Mutations in a minibinder against a Roadblock/LAMTOR2 domain-containing protein

The target is a Roadblock/LAMTOR2 domain-containing protein from Deinococci.

Target sequence: MTNLEDILGRLATRLVGCRVAAVAAMDGLLVERYPAEGEGPEVQRAPGAAELEHVAADLTSSLSLLAGEISRQLGSRIDEVIALGESGGYLARRVGDDLFCFVMVNANADLGSVRREVEGVCRELAAVFA

Starting binder sequence: DEEEKFKLWRQLMFKLAKRLYELAEQNDDVDKFMAVFDRFMRLAHKYKKNSGDDDAPVFDKFVEVMEEFREEYLEEEEEIEEKKQ

Structure prediction before any mutation:
């Protein structure tokens, strides 16, 4: 019972409003996702493969961005990116140097829960991969 | 627990290898292929450093196959570029 799809499945089903949970490499490569394209109820229907690849690439750019003064003030790299809009959002968090975990959520999601659950999964994955 | 880690590592490495084959098949972004390949090798190093395990010979062969694949892909790409000139 120990594969990436199972880990992501537990994450996705624990989060209200989750459309998809995924792991990607820091070069923008999608490694695994849950659920598969088009699955789920209409209000949290999982995105298509092309859409998810574009999201992964954009999140990689955001996590890799060295924002001058912000990076200097942080004293470290960016480890988490949150993007929220009226209809939902994305949260991505690094897993060591090479990977990140992210979710796409709709407007029903609770940000505190999303952050907590993604952080927990990232700790689990980092214990393996970092 | 260690068995669980090995399963996850192998799954990760397999998925990266599969993606490398897909990138080479598309053959439209050599730089992306090289970036993903460099990451594959970095993660392979971490796995071997952390494991010292029963799979090491099989994993070493897997990495060797992927290095040969990279060489073949880059040679074919170079030949294609030369023919365009």
């Amino acid at each position: 019972m120990t594969n990436l799809e199972d880990i992501l499945g537990r994450l996705a089903t624990r989060l209200v409003g989750c459309r998809v949970a995924a792991v990607a490499a820091m070069d923008g490569l999608l490694v695994e996702r849950y659920p598969a394209e088009g699955e789920g109820p209409e209000v949290q229907r999982a995105p298509g493969a092309a859409e998810l690849e574009h999201v992964a690439a954009d999140l990689t750019s955001s996590l890799s961005l060295l924002a001058g003064e912000i990076s200097r003030q942080l004293g470290s790299r960016i480890d988490e990116v949150i993007a929220l809009g009226e209809s939902g959002g994305y949260l991505a968090r690094r897993v060591g140097d090479d990977l990140f975990c992210f979710v796409m959520v709709n407007a029903n999601a609770d940000l505190g829960s999303v952050r907590r659950e993604v952080e927990g999964v990232c700790r689990e994955l980092a214990a393996v991969f970092a | 627990d260690e068995e669980e880690k090995f399963k996850l590592w192998r799954q990760l490495m397999f998925k990266l290898a599969k993606r490398l084959y897909e990138l080479a098949e598309q053959n439209d972004d050599v730089d992306k292929f090289m970036a993903v390949f460099d990451r594959f090798m970095r993660l392979a190093h971490k796995y071997k450093k952390n494991s010292g395990d029963d799979d090491a010979p099989v994993f070493d062969k897997f990495v060797e196959v992927m290095e040969e694949f990279r060489e073949e892909y880059l040679e074919e790409e170079e030949e294609i570029e030369e023919k365009k000139q």

All structures and binding outcomes here are computed predictions, not measurements.

Mutant 1. Four binder residues change: K to L at position 7, L to I at 20, L to M at 43 and Y to F at 47. K7 grazes target T2, L43 rests against target D98, and the other two make no steady contact. Against the starting design, predicted binding is stronger, and this mutant becomes the parent. M43 now also reaches target L99, while L7 grazes target M1. Binder R19 gains a hydrogen bond to the target's L30 backbone, and binder V36 meets target L29. Methionine's longer reach may help, but no mutation is tested alone.

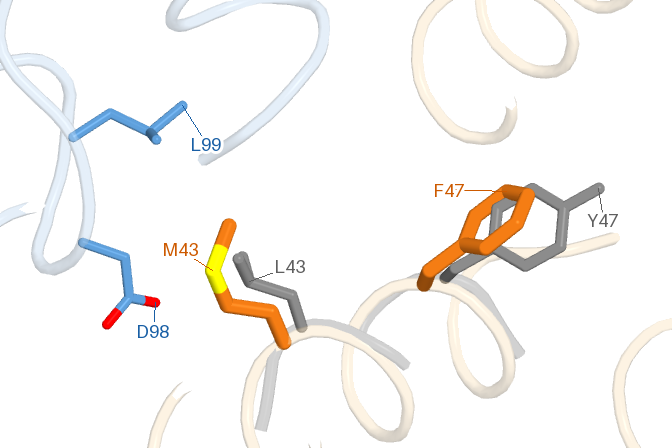
L to M at position 43 and Y to F at 47 near target D98 and L99, with old side chains gray, new ones orange and target residues blue. The close-ups each come from a single predicted structure, whose polar contacts are dashed; the discussion ignores those that don't recur across predictions.

Mutant 2. L becomes G at position 8, in the binder's first helix. L8 nestles among target N3, L4, I7, V128 and F129. The model says this greatly weakens the interface. No reliable bound arrangement emerges. Glycine probably leaves a largely hydrophobic pocket empty and may also loosen the helix.

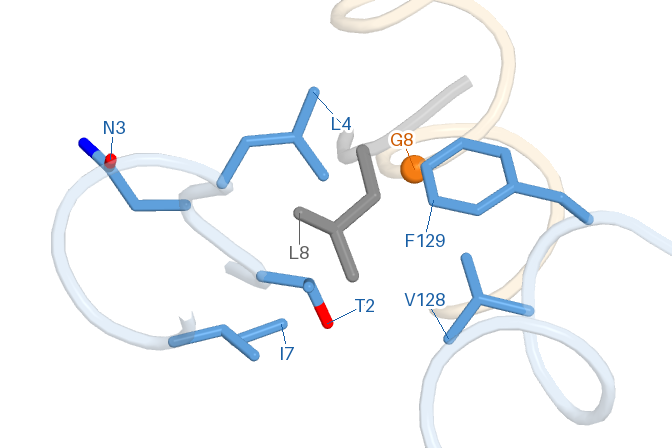
L to G at position 8, with target T2, N3, L4, I7, V128 and F129.

Mutant 3. K becomes W at position 5, where the lysine lies against target V128. Predicted binding goes down sharply. W5 keeps that contact and hydrogen-bonds to the V128 backbone. Binder R39 gains a bond to the target's D98 backbone, while binder Q11 loses its packing against target L4. These small shifts do not explain so large a drop.

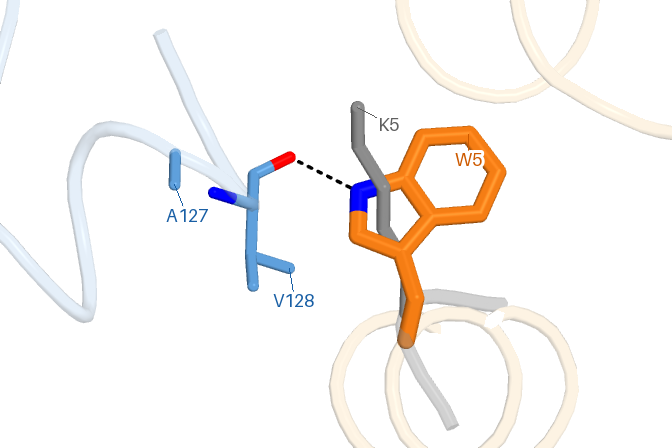
K to W at position 5, with target A127 and V128.

Mutant 4. The mutations are K to T at position 5, L to I at 8 and M to N at 43. K5 touches target V128, L8 occupies the pocket beside it, and M43 contacts target D98 and L99. Relative to the parent, computed binding is far weaker. The model cannot place the binder with confidence. Beta-branched residues may fit poorly on the first helix, and asparagine lacks methionine's nonpolar reach, but the effects cannot be separated.

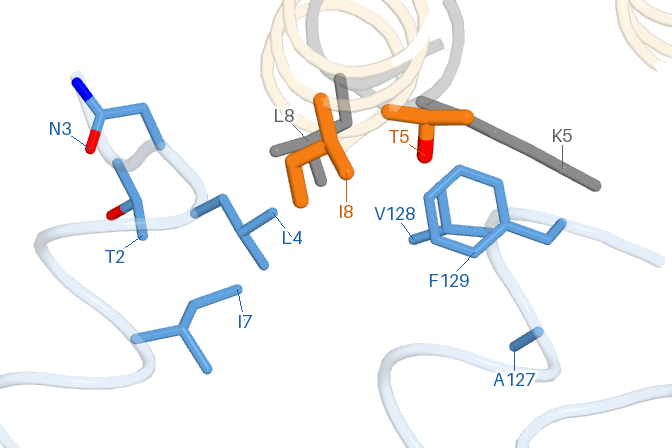
L to I at position 8 and K to T at 5, with target residues including L4, I7, V128 and F129.

Mutant 5. Q becomes D at position 11. Q11 touches target L4 and hydrogen-bonds to its backbone. The model says this strengthens the interface, and the mutant becomes the parent. D11 keeps the hydrogen bond and now sits against target N3. Binder L7 gains target T2, while binder L12 loses target V31. Target L4 lies at the start of a helix, where exposed backbone NH groups plausibly favor a short, negatively charged side chain.

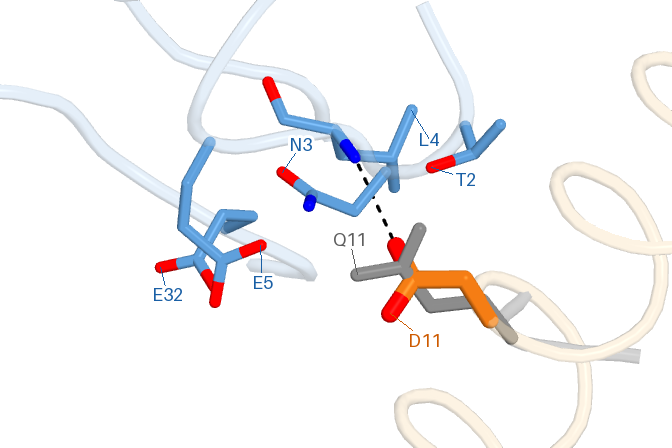
Q to D at position 11, with target T2, N3, L4, E5 and E32.

Mutant 6. The mutations are L to V at position 8, W to M at 9 and K to L at 15. L8 fills its pocket, and W9 contacts target V128 and F129, hydrogen-bonding to the V128 backbone. K15 touches target V31 and forms a salt bridge with target E32. Predicted binding goes down. V8 and M9 retain only packing against V128, and L15 touches V31 and E32 without the salt bridge. Any of these losses could contribute, and new contacts from binder L7, D11 and M43 evidently do not compensate.

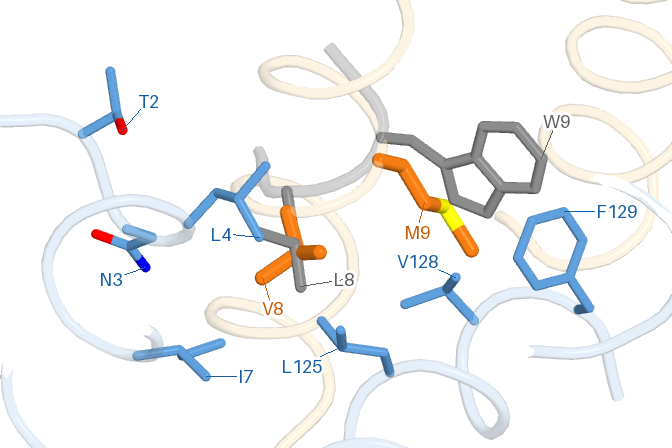
L to V at position 8 and W to M at 9, with target residues including L4, I7, V128 and F129.

Mutant 7. R becomes V at position 39, in the binder's second helix. R39 lies against target M26 and D98 and forms salt bridges with target D27 and D98. Compared with the parent, modelled binding is weaker. V39 touches target A25 and D27, and binder M43 loses target L99. A short, neutral side chain cannot pair with the two acidic loops, which likely accounts for the decline.

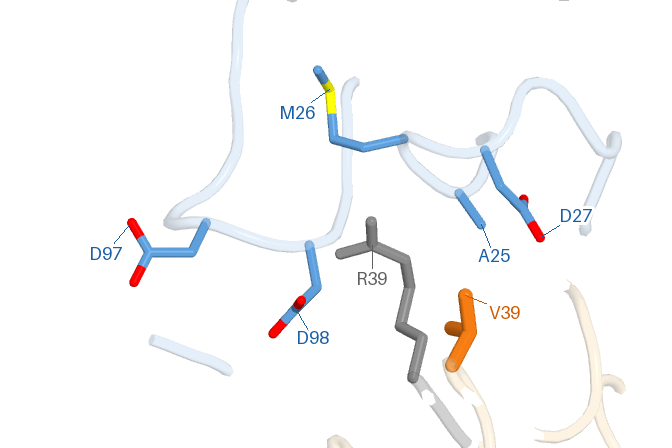
R to V at position 39, with target A25, M26, D27, D97 and D98.

Mutant 8. The mutations are K to G at position 5, L to K at 7 and R to Q at 39. K5 contacts target V128, L7 contacts target T2, and R39 bridges target D27 and D98. The model says the interface weakens greatly. G5 and K7 only brush their former partners. Q39 touches target A25 and D98 and bonds to the D98 backbone, but forms no salt bridge. Lost charge pairing and thinner packing may both matter.

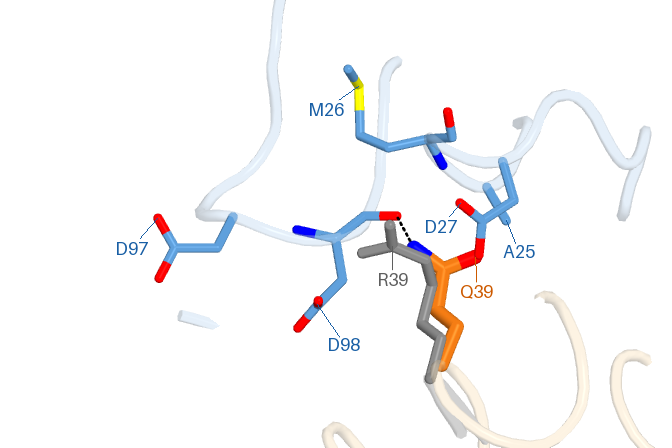
R to Q at position 39, with target A25, M26, D27, D97 and D98.

Mutant 9. A becomes Y at position 35, where the alanine just reaches target D27. Predicted binding stays about the same, and the parent is kept. Y35 leans on D27 and binder L12 regains target V31, but binder R39 loses its packing against target D98. The site seems to have room for a ring, with gains and losses perhaps cancelling.

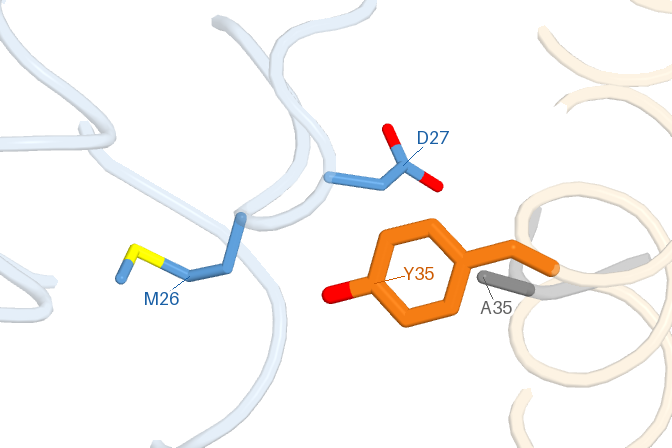
A to Y at position 35, with target M26 and D27.

Mutant 10. The mutations are W to L at position 9, K to H at 15 and K to V at 46. W9 bonds to the backbone of target V128, while K15 and K46 pair with target E32 and D98, respectively. Against the parent, predicted binding is far weaker. No dependable complex is obtained. Removing a hydrogen-bond donor and both positive charges together is a plausible cause, though their shares are unknown.

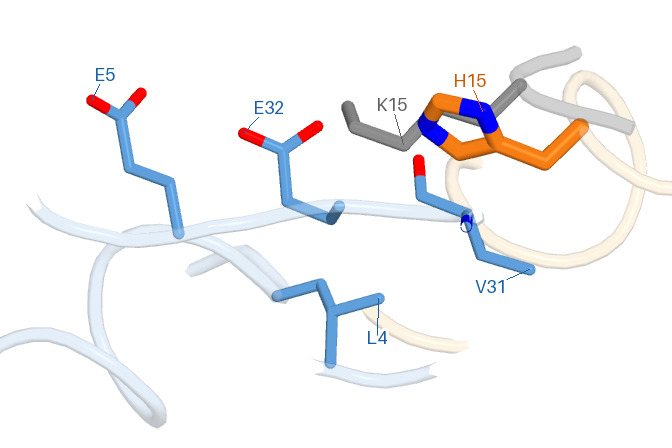
K to H at position 15, with target L4, E5, V31 and E32.

Mutant 11. The mutations are L to W at position 12, K to N at 15 and R to I at 39. L12 sits among target L4, L99 and F129, K15 pairs with target E32, and R39 with target D27 and D98. The model says the interface is severely weakened. The binder's placement becomes uncertain. Tryptophan may crowd the hydrophobic site, but the loss of positive charge could be enough by itself.

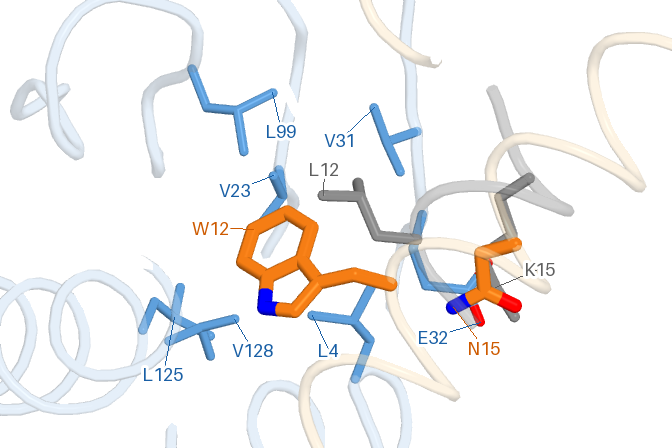
L to W at position 12 and K to N at 15, with target residues including L4, V31, E32 and L99.

Mutant 12. K becomes E at binder position 32, where the lysine only skims target D27. Computed binding goes down steeply. The glutamate makes no steady contact. Binder L8 gains target T2 but loses target L4 and F129, and binder M43 loses target L99. Repulsion from D27 may shift the binder, which would let a peripheral charge disturb the central packing.

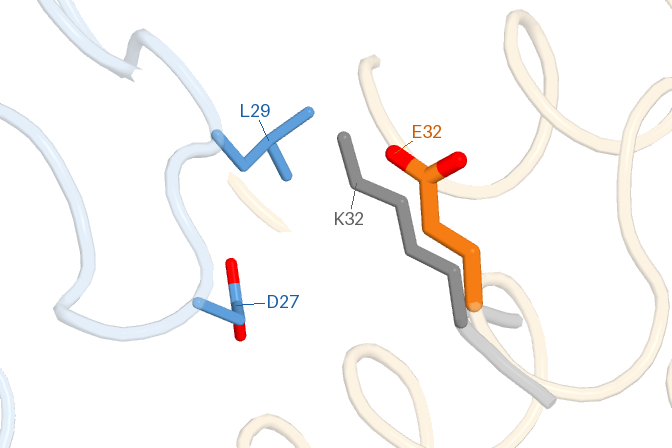
K to E at binder position 32, with target D27 and L29.

Mutant 13. The mutations are E to D at position 4, L to Q at 16, V to A at 36 and K to H at 46. E4 contacts target T2, L16 grazes target A25 and V31, V36 contacts target D27 and L29, and K46 pairs with target D98. Relative to the parent, modelled binding is far weaker. The shorter D4 and A36 keep only faint contacts, and Q16 touches V31. H46 trades the salt bridge for hydrogen bonds to the backbone of target F129 and A130. The missing charge and reduced packing are both candidate causes.

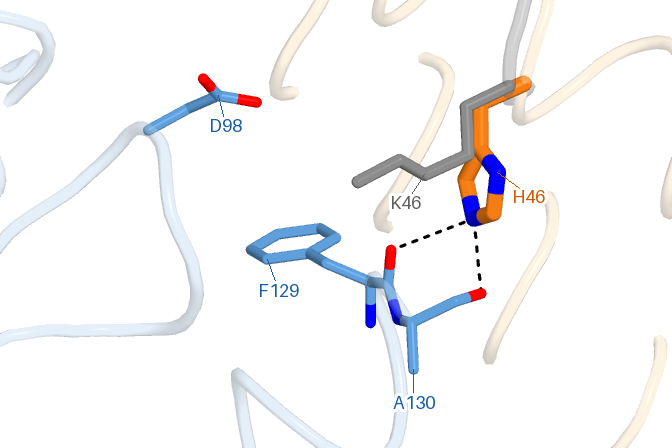
K to H at position 46, with target D98, F129 and A130.

Mutant 14. L becomes I at position 7, where the leucine rests on target T2. The model says this weakens the interface. The isoleucine contacts target M1 instead. Its branching near the backbone may suit the helix or T2 less well, though the contacts alone give no clear explanation.

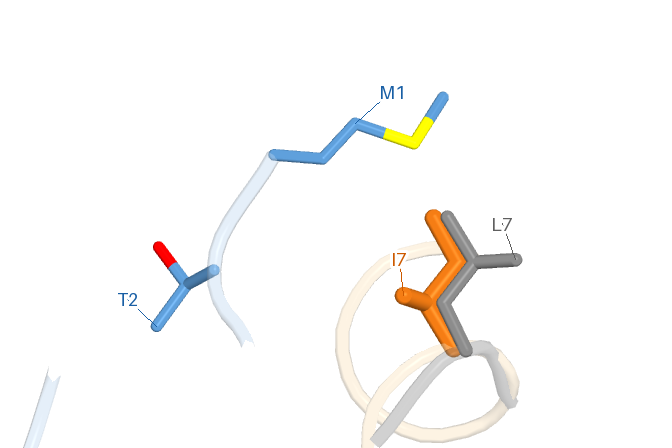
L to I at binder position 7, with target M1 and T2.

Mutant 15. The mutations are W to R at position 9, L to A at 16 and E to A at 79. W9 contacts target V128 and F129 and bonds to the V128 backbone, L16 grazes target A25 and V31, and E79, in the third helix, has no steady contact. Predicted binding goes up, and this mutant becomes the parent. R9 preserves tryptophan's interactions, A16 skims target L29 and V31, and A79 stays clear. Binder L8 gains target T2, R19 gains target V31, and K15 moves from V31 to target L4. Added positive charge may suit this acidic target, but no single mutation can be credited.

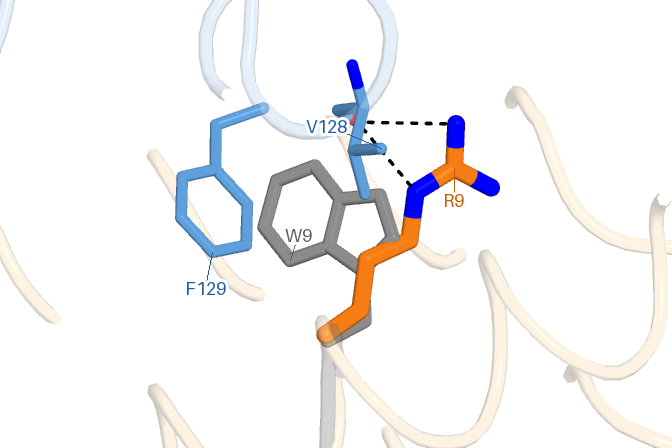
W to R at position 9, with target V128 and F129.

Mutant 16. R becomes A at position 39, where the arginine still touches target M26 and bridges target D27 and D98. Compared with the parent, predicted binding is far weaker. A39 scarcely reaches D27. Alanine gives up both the salt bridges and the packing that valine partly replaces, which may explain the larger drop here.

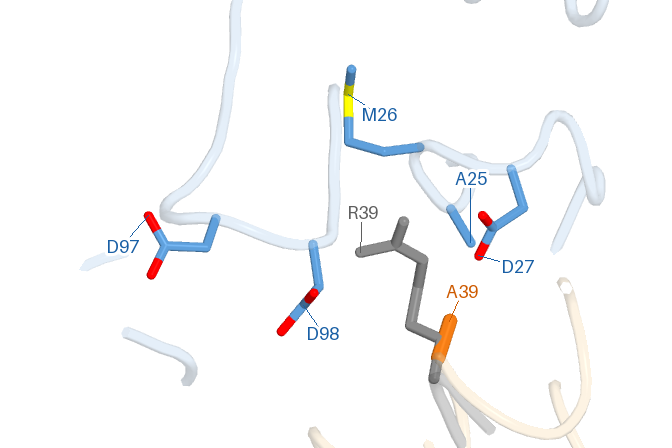
R to A at position 39, with target A25, M26, D27, D97 and D98.

Mutant 17. The mutations are R to K at position 9, L to W at 12, K to H at 15 and R to L at 39. R9 bonds to the target's V128 backbone, L12 contacts target L4, L99 and F129, and K15 and R39 pair with the target's acidic residues. The model says the interface weakens drastically. No trustworthy binding geometry results. As in mutant 11, possible crowding at position 12 cannot be distinguished from lost charge at 15 and 39.

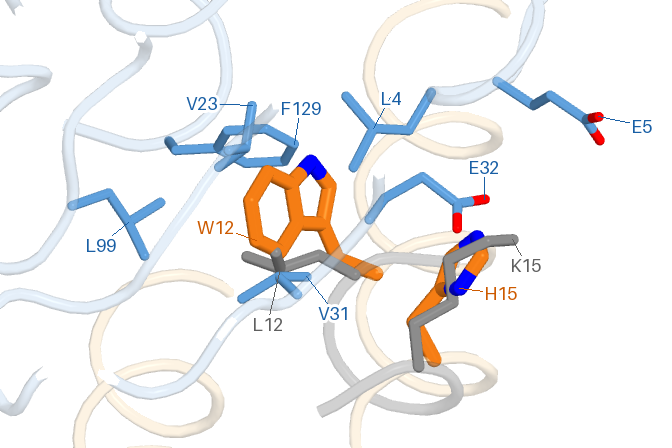
L to W at position 12 and K to H at 15, with target residues including L4, E32, L99 and F129.

The best design is mutant 15, which also carries the mutations of mutants 1 and 5. Its interface is modelled with confidence, and its predicted binding is far stronger than that of the starting design.

Final binder sequence: DEEEKFLLRRDLMFKAAKRIYELAEQNDDVDKFMAVFDRFMRMAHKFKKNSGDDDAPVFDKFVEVMEEFREEYLEEEEAIEEKKQ

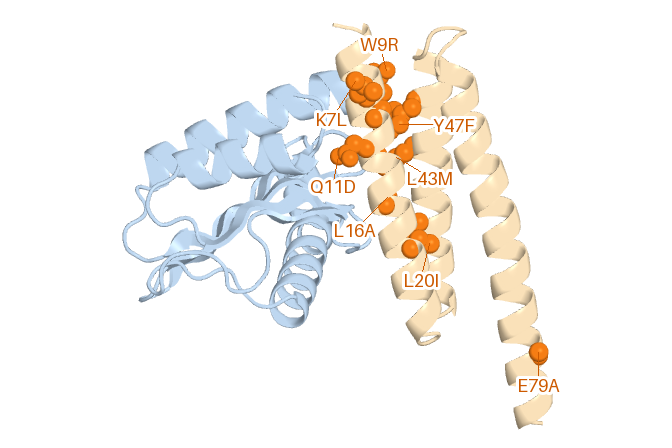
The final complex, with the target pale blue, the binder pale orange and side chains that differ from the start as orange spheres.

The predictions favor a binder whose first helix covers the target's hydrophobic patch of L4, I7, L99, V128 and F129. Leucine is preferred at binder position 8 and is retained at 12, although 12 is never varied alone. At the patch's edge, the favored residues are lysine at 5, leucine at 7 and aspartate at 11, the last accepting a hydrogen bond from the target's L4 backbone. Position 9 accommodates arginine or tryptophan, each able to pack and to donate a hydrogen bond to the target's V128 backbone.

Around this patch, the predictions favor long, positive side chains. Binder R39, between target D27 and D98, has the clearest support. In the final model, binder R42 and K46 also pair with target D98, K15 with target E32, and R19 with target E53. Binder V36, M43 and F47 add packing against target L29, L99 and F129, respectively.

The mutations to avoid, on these predictions, are glycine at binder position 8, tryptophan at 5, isoleucine at 7, neutral residues at 39 and glutamate at 32. Tryptophan at 12 and loss of lysine at 15 or 46 are also suspect, but appear only alongside other mutations.